Side-chain changes in a nanobody directed at Tsi6

The site on this bacterial Tsi6 domain-containing protein posed a problem of mixed chemistry. Its largely helical surface placed acidic, basic and nonpolar side chains close together, so a binder had to cover greasy patches while accommodating charges of both signs. All structures and outcomes reported here were computed with a structural model, and remain plausible but untested predictions.

Target sequence: MTKDKAIDIVVYTLEKSFEILQNNSTWQPIVSVRNQLKYILEALRNENDRFKLNEINIGLYAVREFENDYNDFADRLHEVSGICRLMIKGKL

Starting nanobody: EVQLVESGGGLVQAGGSLRLFCAASGFDVEDYLMAWLRQAPGKRREWVALIDFNGNIEYADSVKDRFTISRDNAKNTVSLQMNSLKPEDTAIYFCAREGPRPYTLWGQGTQVTVSS

Folding the sequences together gives this model.
């Protein structure tokens, strides 16, 4: 997986996070997921550090909150979780 | 070859305990979100417990305080300790590694039957 492809996946997932629920939602899981996706994108673009990657838990939210009612979005969260794993391993 | 093999299922009386094991090969369990799910007859598959690559642990409300997920990185296994079992815990239990559908890796499952 290339860095450019990883950026495309994170951008798409972030855009979807605003499409599946109202953009002004205060529901903690979607707010947390949106904030984590923004951080991951910034880190991937070298616009932020990578120190908080070990605090990412979007895969947990995918299983707990989104798998049943938003399964395509849950799949995107699992993809981004995999991107974070590669970033932590120094492979992205 | 990537593979998951569950074991430890069986028949137990209500109030009893069982420990399930999931042996992984072809990848390191510490690198993925690993989960236990279950499927009772006539019901959809539901998640039970998970441990993610950062070590965060979550339980379904129905099993919280009774079940404990653990990971042994040296043995490359994930375990589920199930205490205070109830008849409604009767199901096939599956070990799973996270991934987008259809690429989620599943074991074959192990039957747990709790008699009243």
């Amino acid at each position: 997986m290339t860095k450019d492809k990883a950026i495309d996946i994170v951008v798409y997932t972030l855009e979807k996070s605003f499409e599946i629920l109202q953009n002004n939602s205060t529901w903690q899981p979607i707010v947390s997921v949106r904030n984590q996706l923004k951080y991951i994108l910034e880190a991937l673009r070298n616009e932020n550090d990578r120190f908080k990657l070990n605090e990412i838990n979007i895969g947990l939210y995918a299983v707990r909150e989104f798998e049943n009612d938003y399964n395509d979005f849950a799949d995107r969260l699992h993809e981004v979780s995999g991107i974070c794993r590669l970033m932590i391993k120094g492979k992205l | 070859e990537v593979q998951l093999v569950e074991s430890g299922g069986g028949l137990v009386q209500a109030g009893g305990s069982l420990r399930l094991f999931c042996a992984a090969s072809g990848f390191d369990v510490e690198d993925y979100l690993m989960a236990w799910l279950r499927q009772a007859p006539g019901k959809r598959r539901e998640w039970v417990a998970l441990i993610d690559f950062n070590g965060n642990i979550e339980y379904a409300d129905s099993v919280k305080d009774r079940f404990t997920i653990s990971r042994d990185n040296a043995k490359n296994t994930v375990s589920l300790q199930m205490n205070s079992l109830k008849p409604e815990d009767t199901a096939i239990y599956f070990c799973a590694r996270e991934g987008p559908r259809p690429y989620t890796l599943w074991g074959q499952g192990t039957q747990v039957t709790v008699s009243s």

Residues were numbered sequentially along each chain, without an antibody numbering scheme. Each mutant was made from, and compared with, the working design, meaning the best so far. Edits were carried forward only where stated.

Mutant 1 combined N54→A in CDR2 with R101→K in CDR3. Binder N54 had hydrogen-bonded to the backbone of target L53, N54 and I56, while R101 had formed salt bridges with target D72 and D75. In terms of binding, the pair presumably made the nanobody inferior to the working design. The model could not place it reliably. Alanine cannot make those side-chain hydrogen bonds, although either edit could have been responsible.

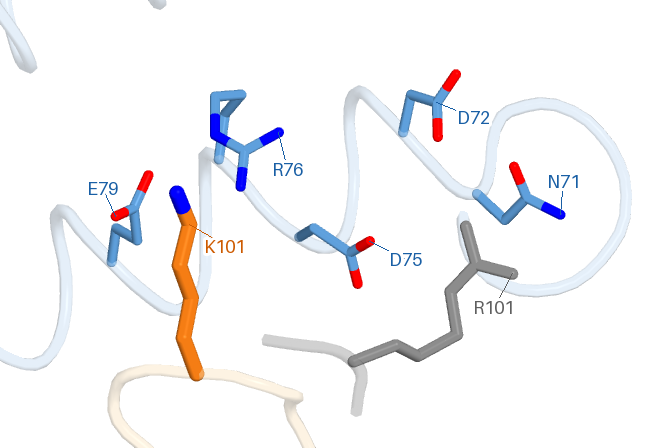
R101→K near target N71, D72 and D75, with the mutant laid onto the earlier pose (old side chain gray, new one orange, target residues blue). Throughout, dashed lines are the polar contacts of just the one model drawn; the text goes by what most predictions agree on, which may be fewer bonds.

Mutant 2 paired L33→N in CDR1 with G99→S in CDR3. L33 had rested against target G59 and V63, and G99 had grazed target H78. Here the edits sharply lowered predicted binding. No dependable binding geometry emerged. A polar amide probably suited the nonpolar patch poorly, though its effect was not separated from the serine's.

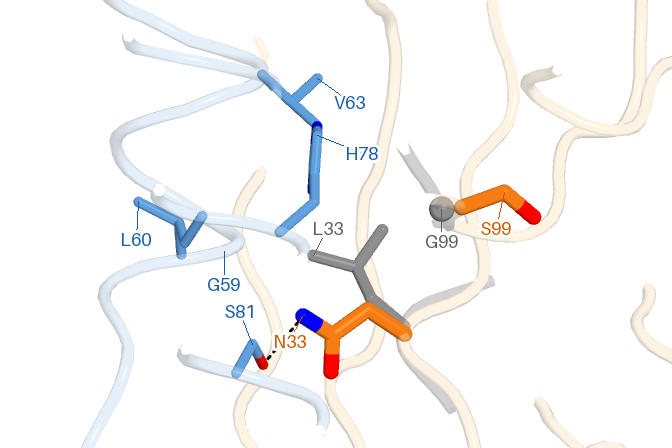
L33→N and G99→S with target G59, L60, V63 and H78.

Mutant 3 carried L33→P alone, replacing the leucine that lay over target G59 and V63. With proline in place, the target was predicted to be engaged far worse than by the working design. The arrangement of the complex became uncertain. Proline is shorter and constrains the backbone, so it may have spoiled both the fit and the loop's shape.

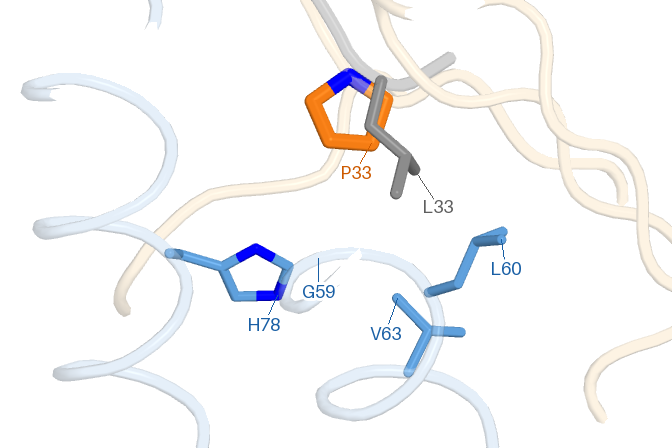
L33→P with target G59, L60 and V63.

Mutant 4 introduced N54→D and E58→K in CDR2, where N54 had bonded to the target backbone and E58 had paired with target R64 and touched L60. This mutant seemed, in the model, to bind much less strongly than the working design. Its position on the target was unresolved. Aspartate cannot donate hydrogen bonds to backbone carbonyls, and lysine could repel R64, so either might explain the loss.

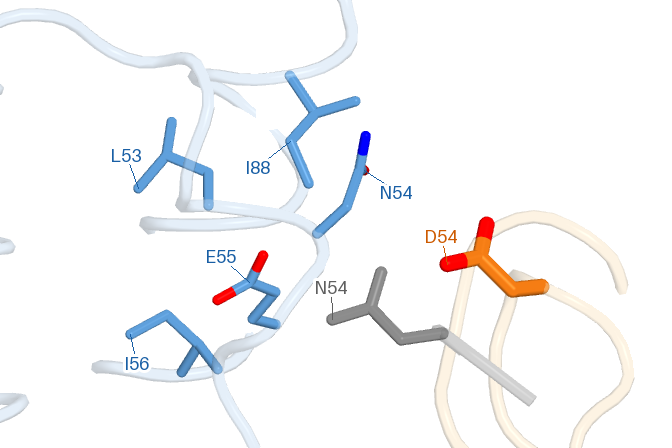
N54→D with target L53, N54, E55 and I56.

Mutant 5 combined L33→F, at the contact with target G59 and V63, and R101→G, at the contact with target N71, D72 and D75. Predicted affinity fell steeply relative to the working design. No trustworthy pose was found. The ring may have crowded the helix, while glycine removed the salt bridges and could have loosened CDR3.

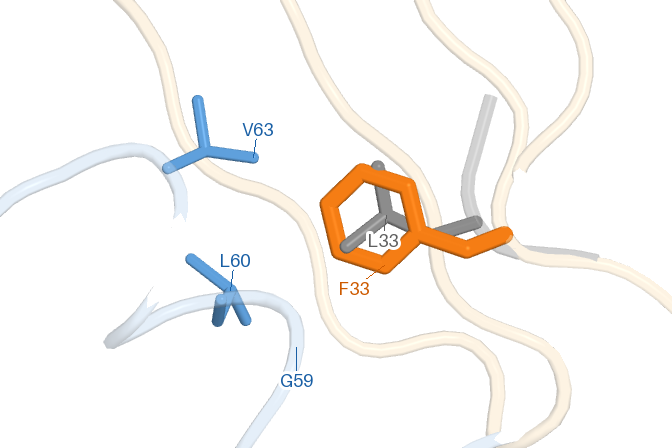
L33→F with target G59, L60 and V63.

Mutant 6 joined F53→Y in CDR2 to R101→K. F53 had leaned on target I88, and R101 on target N71 and D75. For binding, these edits presumably left the nanobody inferior to the working design. Y53 lay against target R85 instead, and K101 found no stable partner. Binder N54 lost part of its hold, although framework R44 gained a salt bridge with target D69. Positive charge alone apparently did not secure position 101, but the tyrosine may also have contributed.

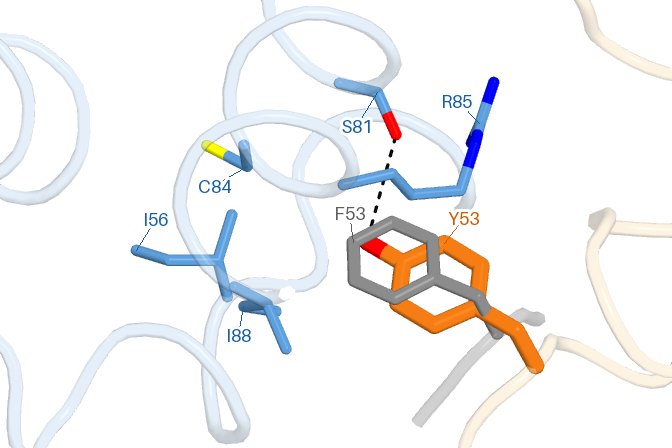
F53→Y with target S81, R85 and I88.

Mutant 7 tested L33→R, again at the leucine facing target G59 and V63. Here the edit greatly reduced computed binding. The model settled on no reliable complex. A long, charged side chain was probably difficult to accommodate against this nonpolar stretch.

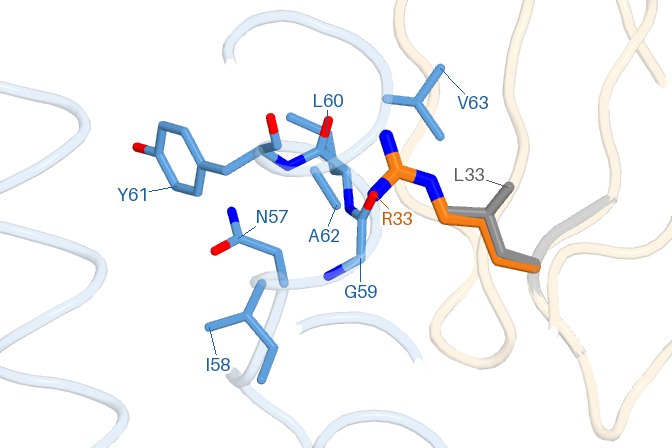
L33→R near target G59, L60 and V63, with the mutant laid onto the earlier pose.

Mutant 8 carried Y103→N, at a CDR3 residue that had made no lasting target contact. With this edit, the target was predicted to be engaged far better, and the mutant became the working design. N103 also stayed clear of the target. Elsewhere, binder L33 and D52 met target L60, while binder E98 exchanged its hydrogen bonds to target H78 and S81 for contact with V63. The effect was probably indirect, perhaps a resettling of CDR3.

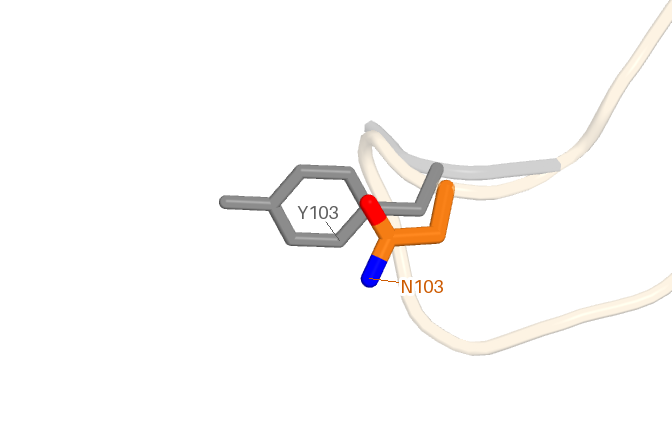
Y103→N, with no target residue close enough to be drawn.

Mutant 9 combined D31→F in CDR1 with N56→Y in CDR2. D31 had touched target R85 and formed a salt bridge with K89, while N56 had rested on target L60. The mutant appeared to bind much less strongly in the model. F31 lay against K89, and Y56 turned to target E55 and N57. Binder D52 left L60, and E98 returned from V63 to target H78 and S81. Reduced coverage of the nonpolar patch may have been the cost, though neither edit was isolated.

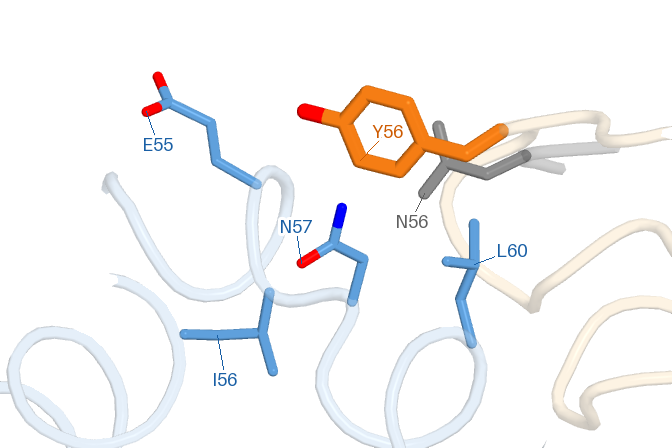
N56→Y with target E55, N57 and L60.

Mutant 10 carried only R101→Y. Besides its salt bridges, the arginine had hydrogen-bonded to target N71 and, through its backbone, to D75. Expected affinity decreased greatly from that of the working design. Y101 lay against target E79 instead, binder P100 lost D75, and E98 left V63. The bulky ring appeared to have pulled CDR3 from its seat at D75.

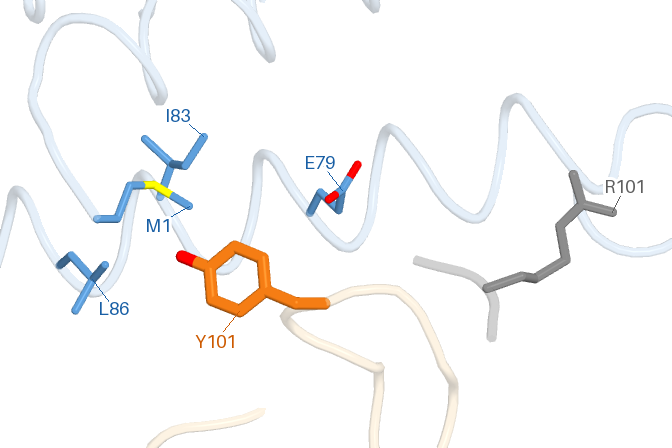
R101→Y near target M1, E79, I83 and L86, with the old binder laid onto the new pose.

Mutant 11 paired D31→E with N54→S, altering the contacts with target R85 and K89 and with the target backbone around N54. As a binder, it was presumably inferior to the working design. E31 kept the K89 salt bridge but lost R85, and S54 bonded only to the backbone of target N54. Serine probably lacked the amide's reach and bonding capacity, although the glutamate may have shared the cost.

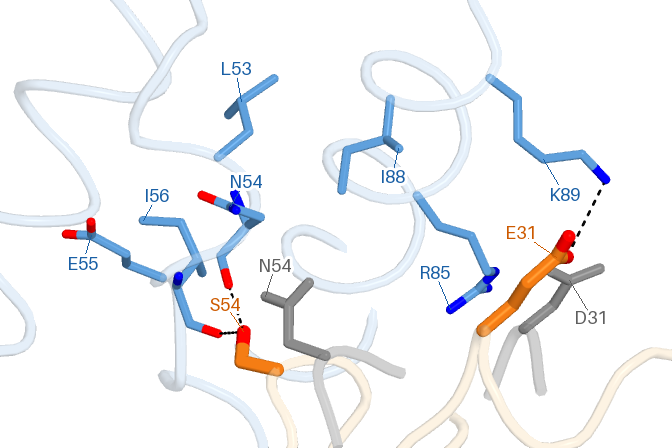
N54→S and D31→E with target L53, N54, I56, R85 and K89.

Mutant 12 introduced Y32→P in CDR1 and G99→D. Y32 had lain along target R85, and G99 had brushed target H78. Here the edits lowered predicted binding by a wide margin. P32 scarcely reached R85, and D99 made only glancing contact with target D75 and H78. Losing the ring or bringing an acid near D75 could each have been unfavorable.

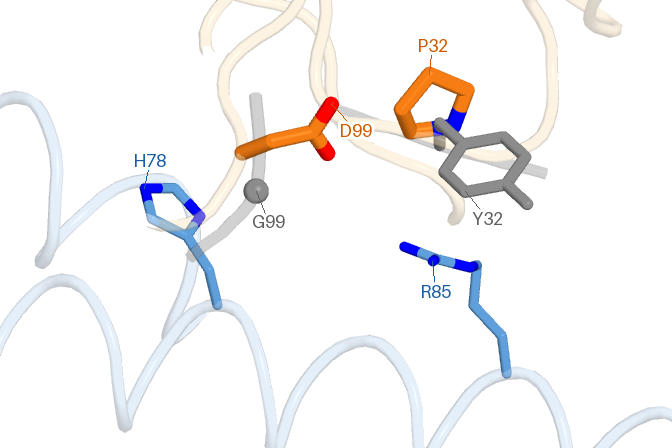
G99→D and Y32→P with target H78 and R85.

Mutant 13 combined D31→W with E58→V, replacing the residues that formed salt bridges with target K89 and R64, respectively. With these edits, the modelled engagement of the target was better, and both entered the working design. W31 spread across target R85, I88 and K89, and V58 met target L60, which binder L33 no longer touched. The broad indole plausibly covered the isoleucine and the hydrocarbon stems of the basic residues, but the gain could not be assigned to either edit.

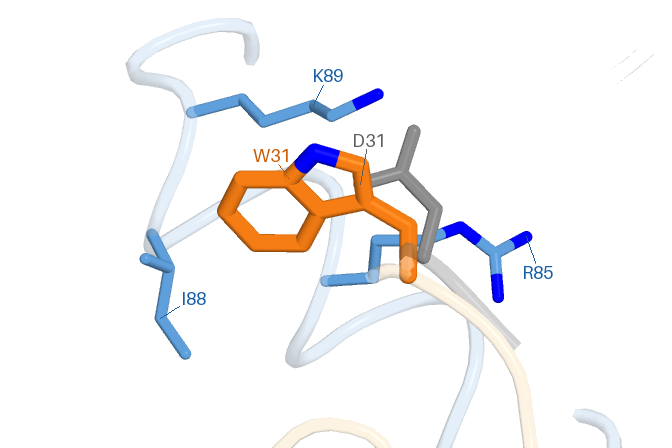
D31→W with target R85, I88 and K89.

Mutant 14 paired Y32→T with L33→V, where the old residues had contacted target R85 and G59, respectively. It seemed from the prediction to bind far less strongly than the working design. T32 had no persistent partner, whereas V33 still touched G59. The missing aromatic contact was one possible cause, and the shorter reach of valine another.

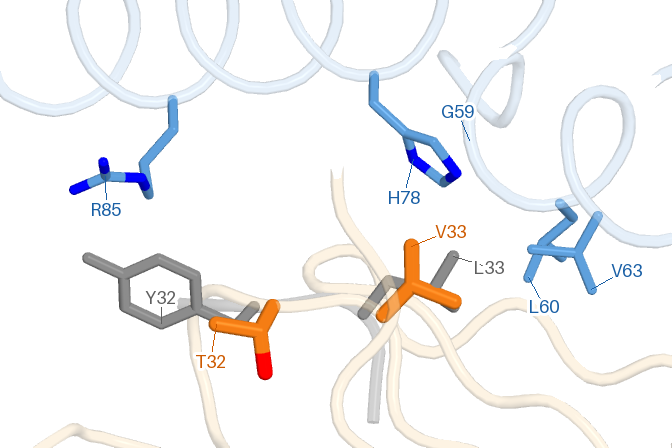
L33→V and Y32→T with target G59, V63 and R85.

Mutant 15 combined G99→T, beside target H78, with R101→G, which removed the side chain bound to target N71 and D75. Computed affinity dropped markedly against the working design. T99 only skimmed H78, and G101 hardly reached D75, losing even the backbone hydrogen bond. CDR3 probably lost its anchor, and new contacts from binder L33 to target L60 and V63 did not compensate.

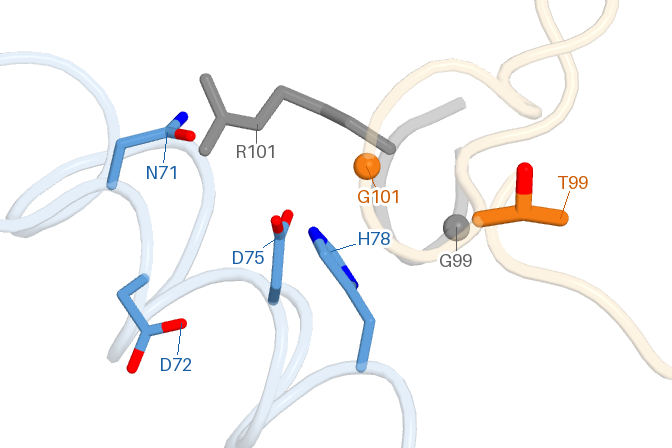
R101→G and G99→T with target N71, D72, D75 and H78.

Mutant 16 introduced V58→A and, in CDR3, E98→M. V58 had touched target L60, while E98 had rested on target V63, close to the like charge of E67. In binding terms, the pair presumably made the nanobody superior, and it became the working design. M98 kept the V63 contact without the repulsion, while A58 only grazed target R64. Relief of the charge conflict was the likelier explanation, although the edits were not tested separately.

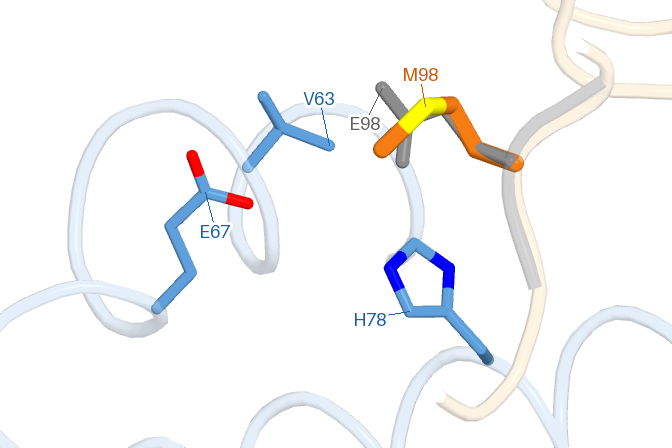
E98→M with target V63, E67 and H78.

Mutant 17 carried L33→H, at the leucine lying against target G59. Here the edit lowered predicted binding substantially. H33 kept G59 and added a hydrogen bond to target S81, so the contacts alone did not explain the loss. As with the other replacements at this position, leucine's particular shape and nonpolar character may have been hard to match.

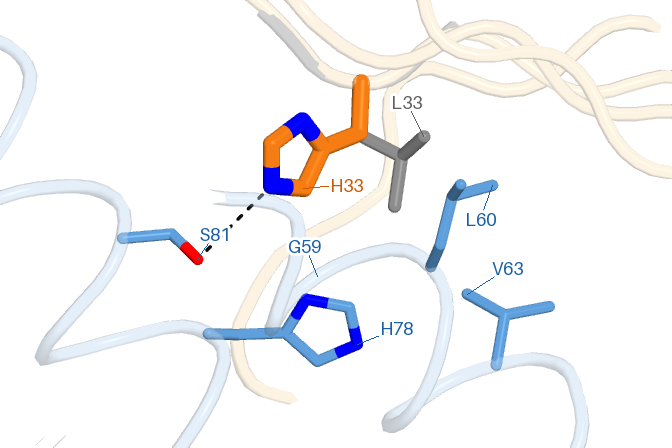
L33→H with target G59, V63 and S81.

Mutant 18 paired F53→N with R101→H. F53 had contacted target I88, and R101 had held target N71, D72 and D75. With both in place, the target was predicted to be engaged about as well as by the working design, which was retained. N53 made only faint contact with I88, and H101 kept just the backbone hydrogen bond to D75. That bond, absent from the modelled lysine, tyrosine and glycine contacts, may have mattered more than the salt bridges.

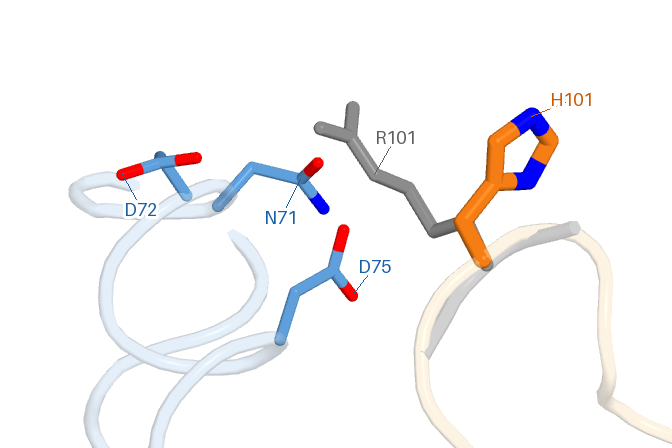
R101→H with target N71, D72 and D75.

The best design overall was mutant 16, which differed from the start by D31→W, E58→A, E98→M and Y103→N. It was predicted to bind far better than the starting nanobody, with a confidently modelled interface.

Final nanobody: EVQLVESGGGLVQAGGSLRLFCAASGFDVEWYLMAWLRQAPGKRREWVALIDFNGNIAYADSVKDRFTISRDNAKNTVSLQMNSLKPEDTAIYFCARMGPRPNTLWGQGTQVTVSS

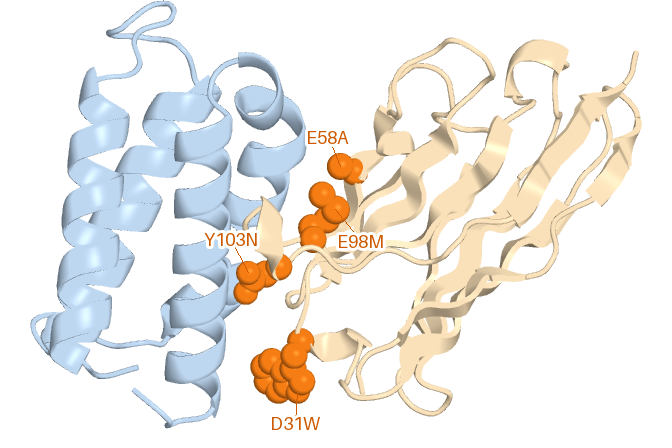
The final complex, with the target pale blue, the binder pale orange and side chains that differ from the start as orange spheres.

For this target, the predictions favored nonpolar coverage of G59, L60 and V63, supplied by binder L33, W47, L50 and M98, with D52 also touching L60. Every replacement of L33 fared much worse, whether alone or paired. The better designs had an uncharged residue at binder 98, near target E67, a small nonpolar one at 58, and asparagine in place of tyrosine at 103. At target R85, I88 and K89, the model favored the broad rings of binder W31 and Y32, while F53 appeared more replaceable.

The preferred polar anchors were the binder's N54 amide on the target backbone and the backbone hydrogen bond from binder 101 to target D75. Arginine supported the latter, as did histidine in one paired mutant. The predictions argued against tyrosine at 101 and, on evidence from paired edits only, against lysine or glycine there, lysine at 58, and replacing Y32, N54 or G99.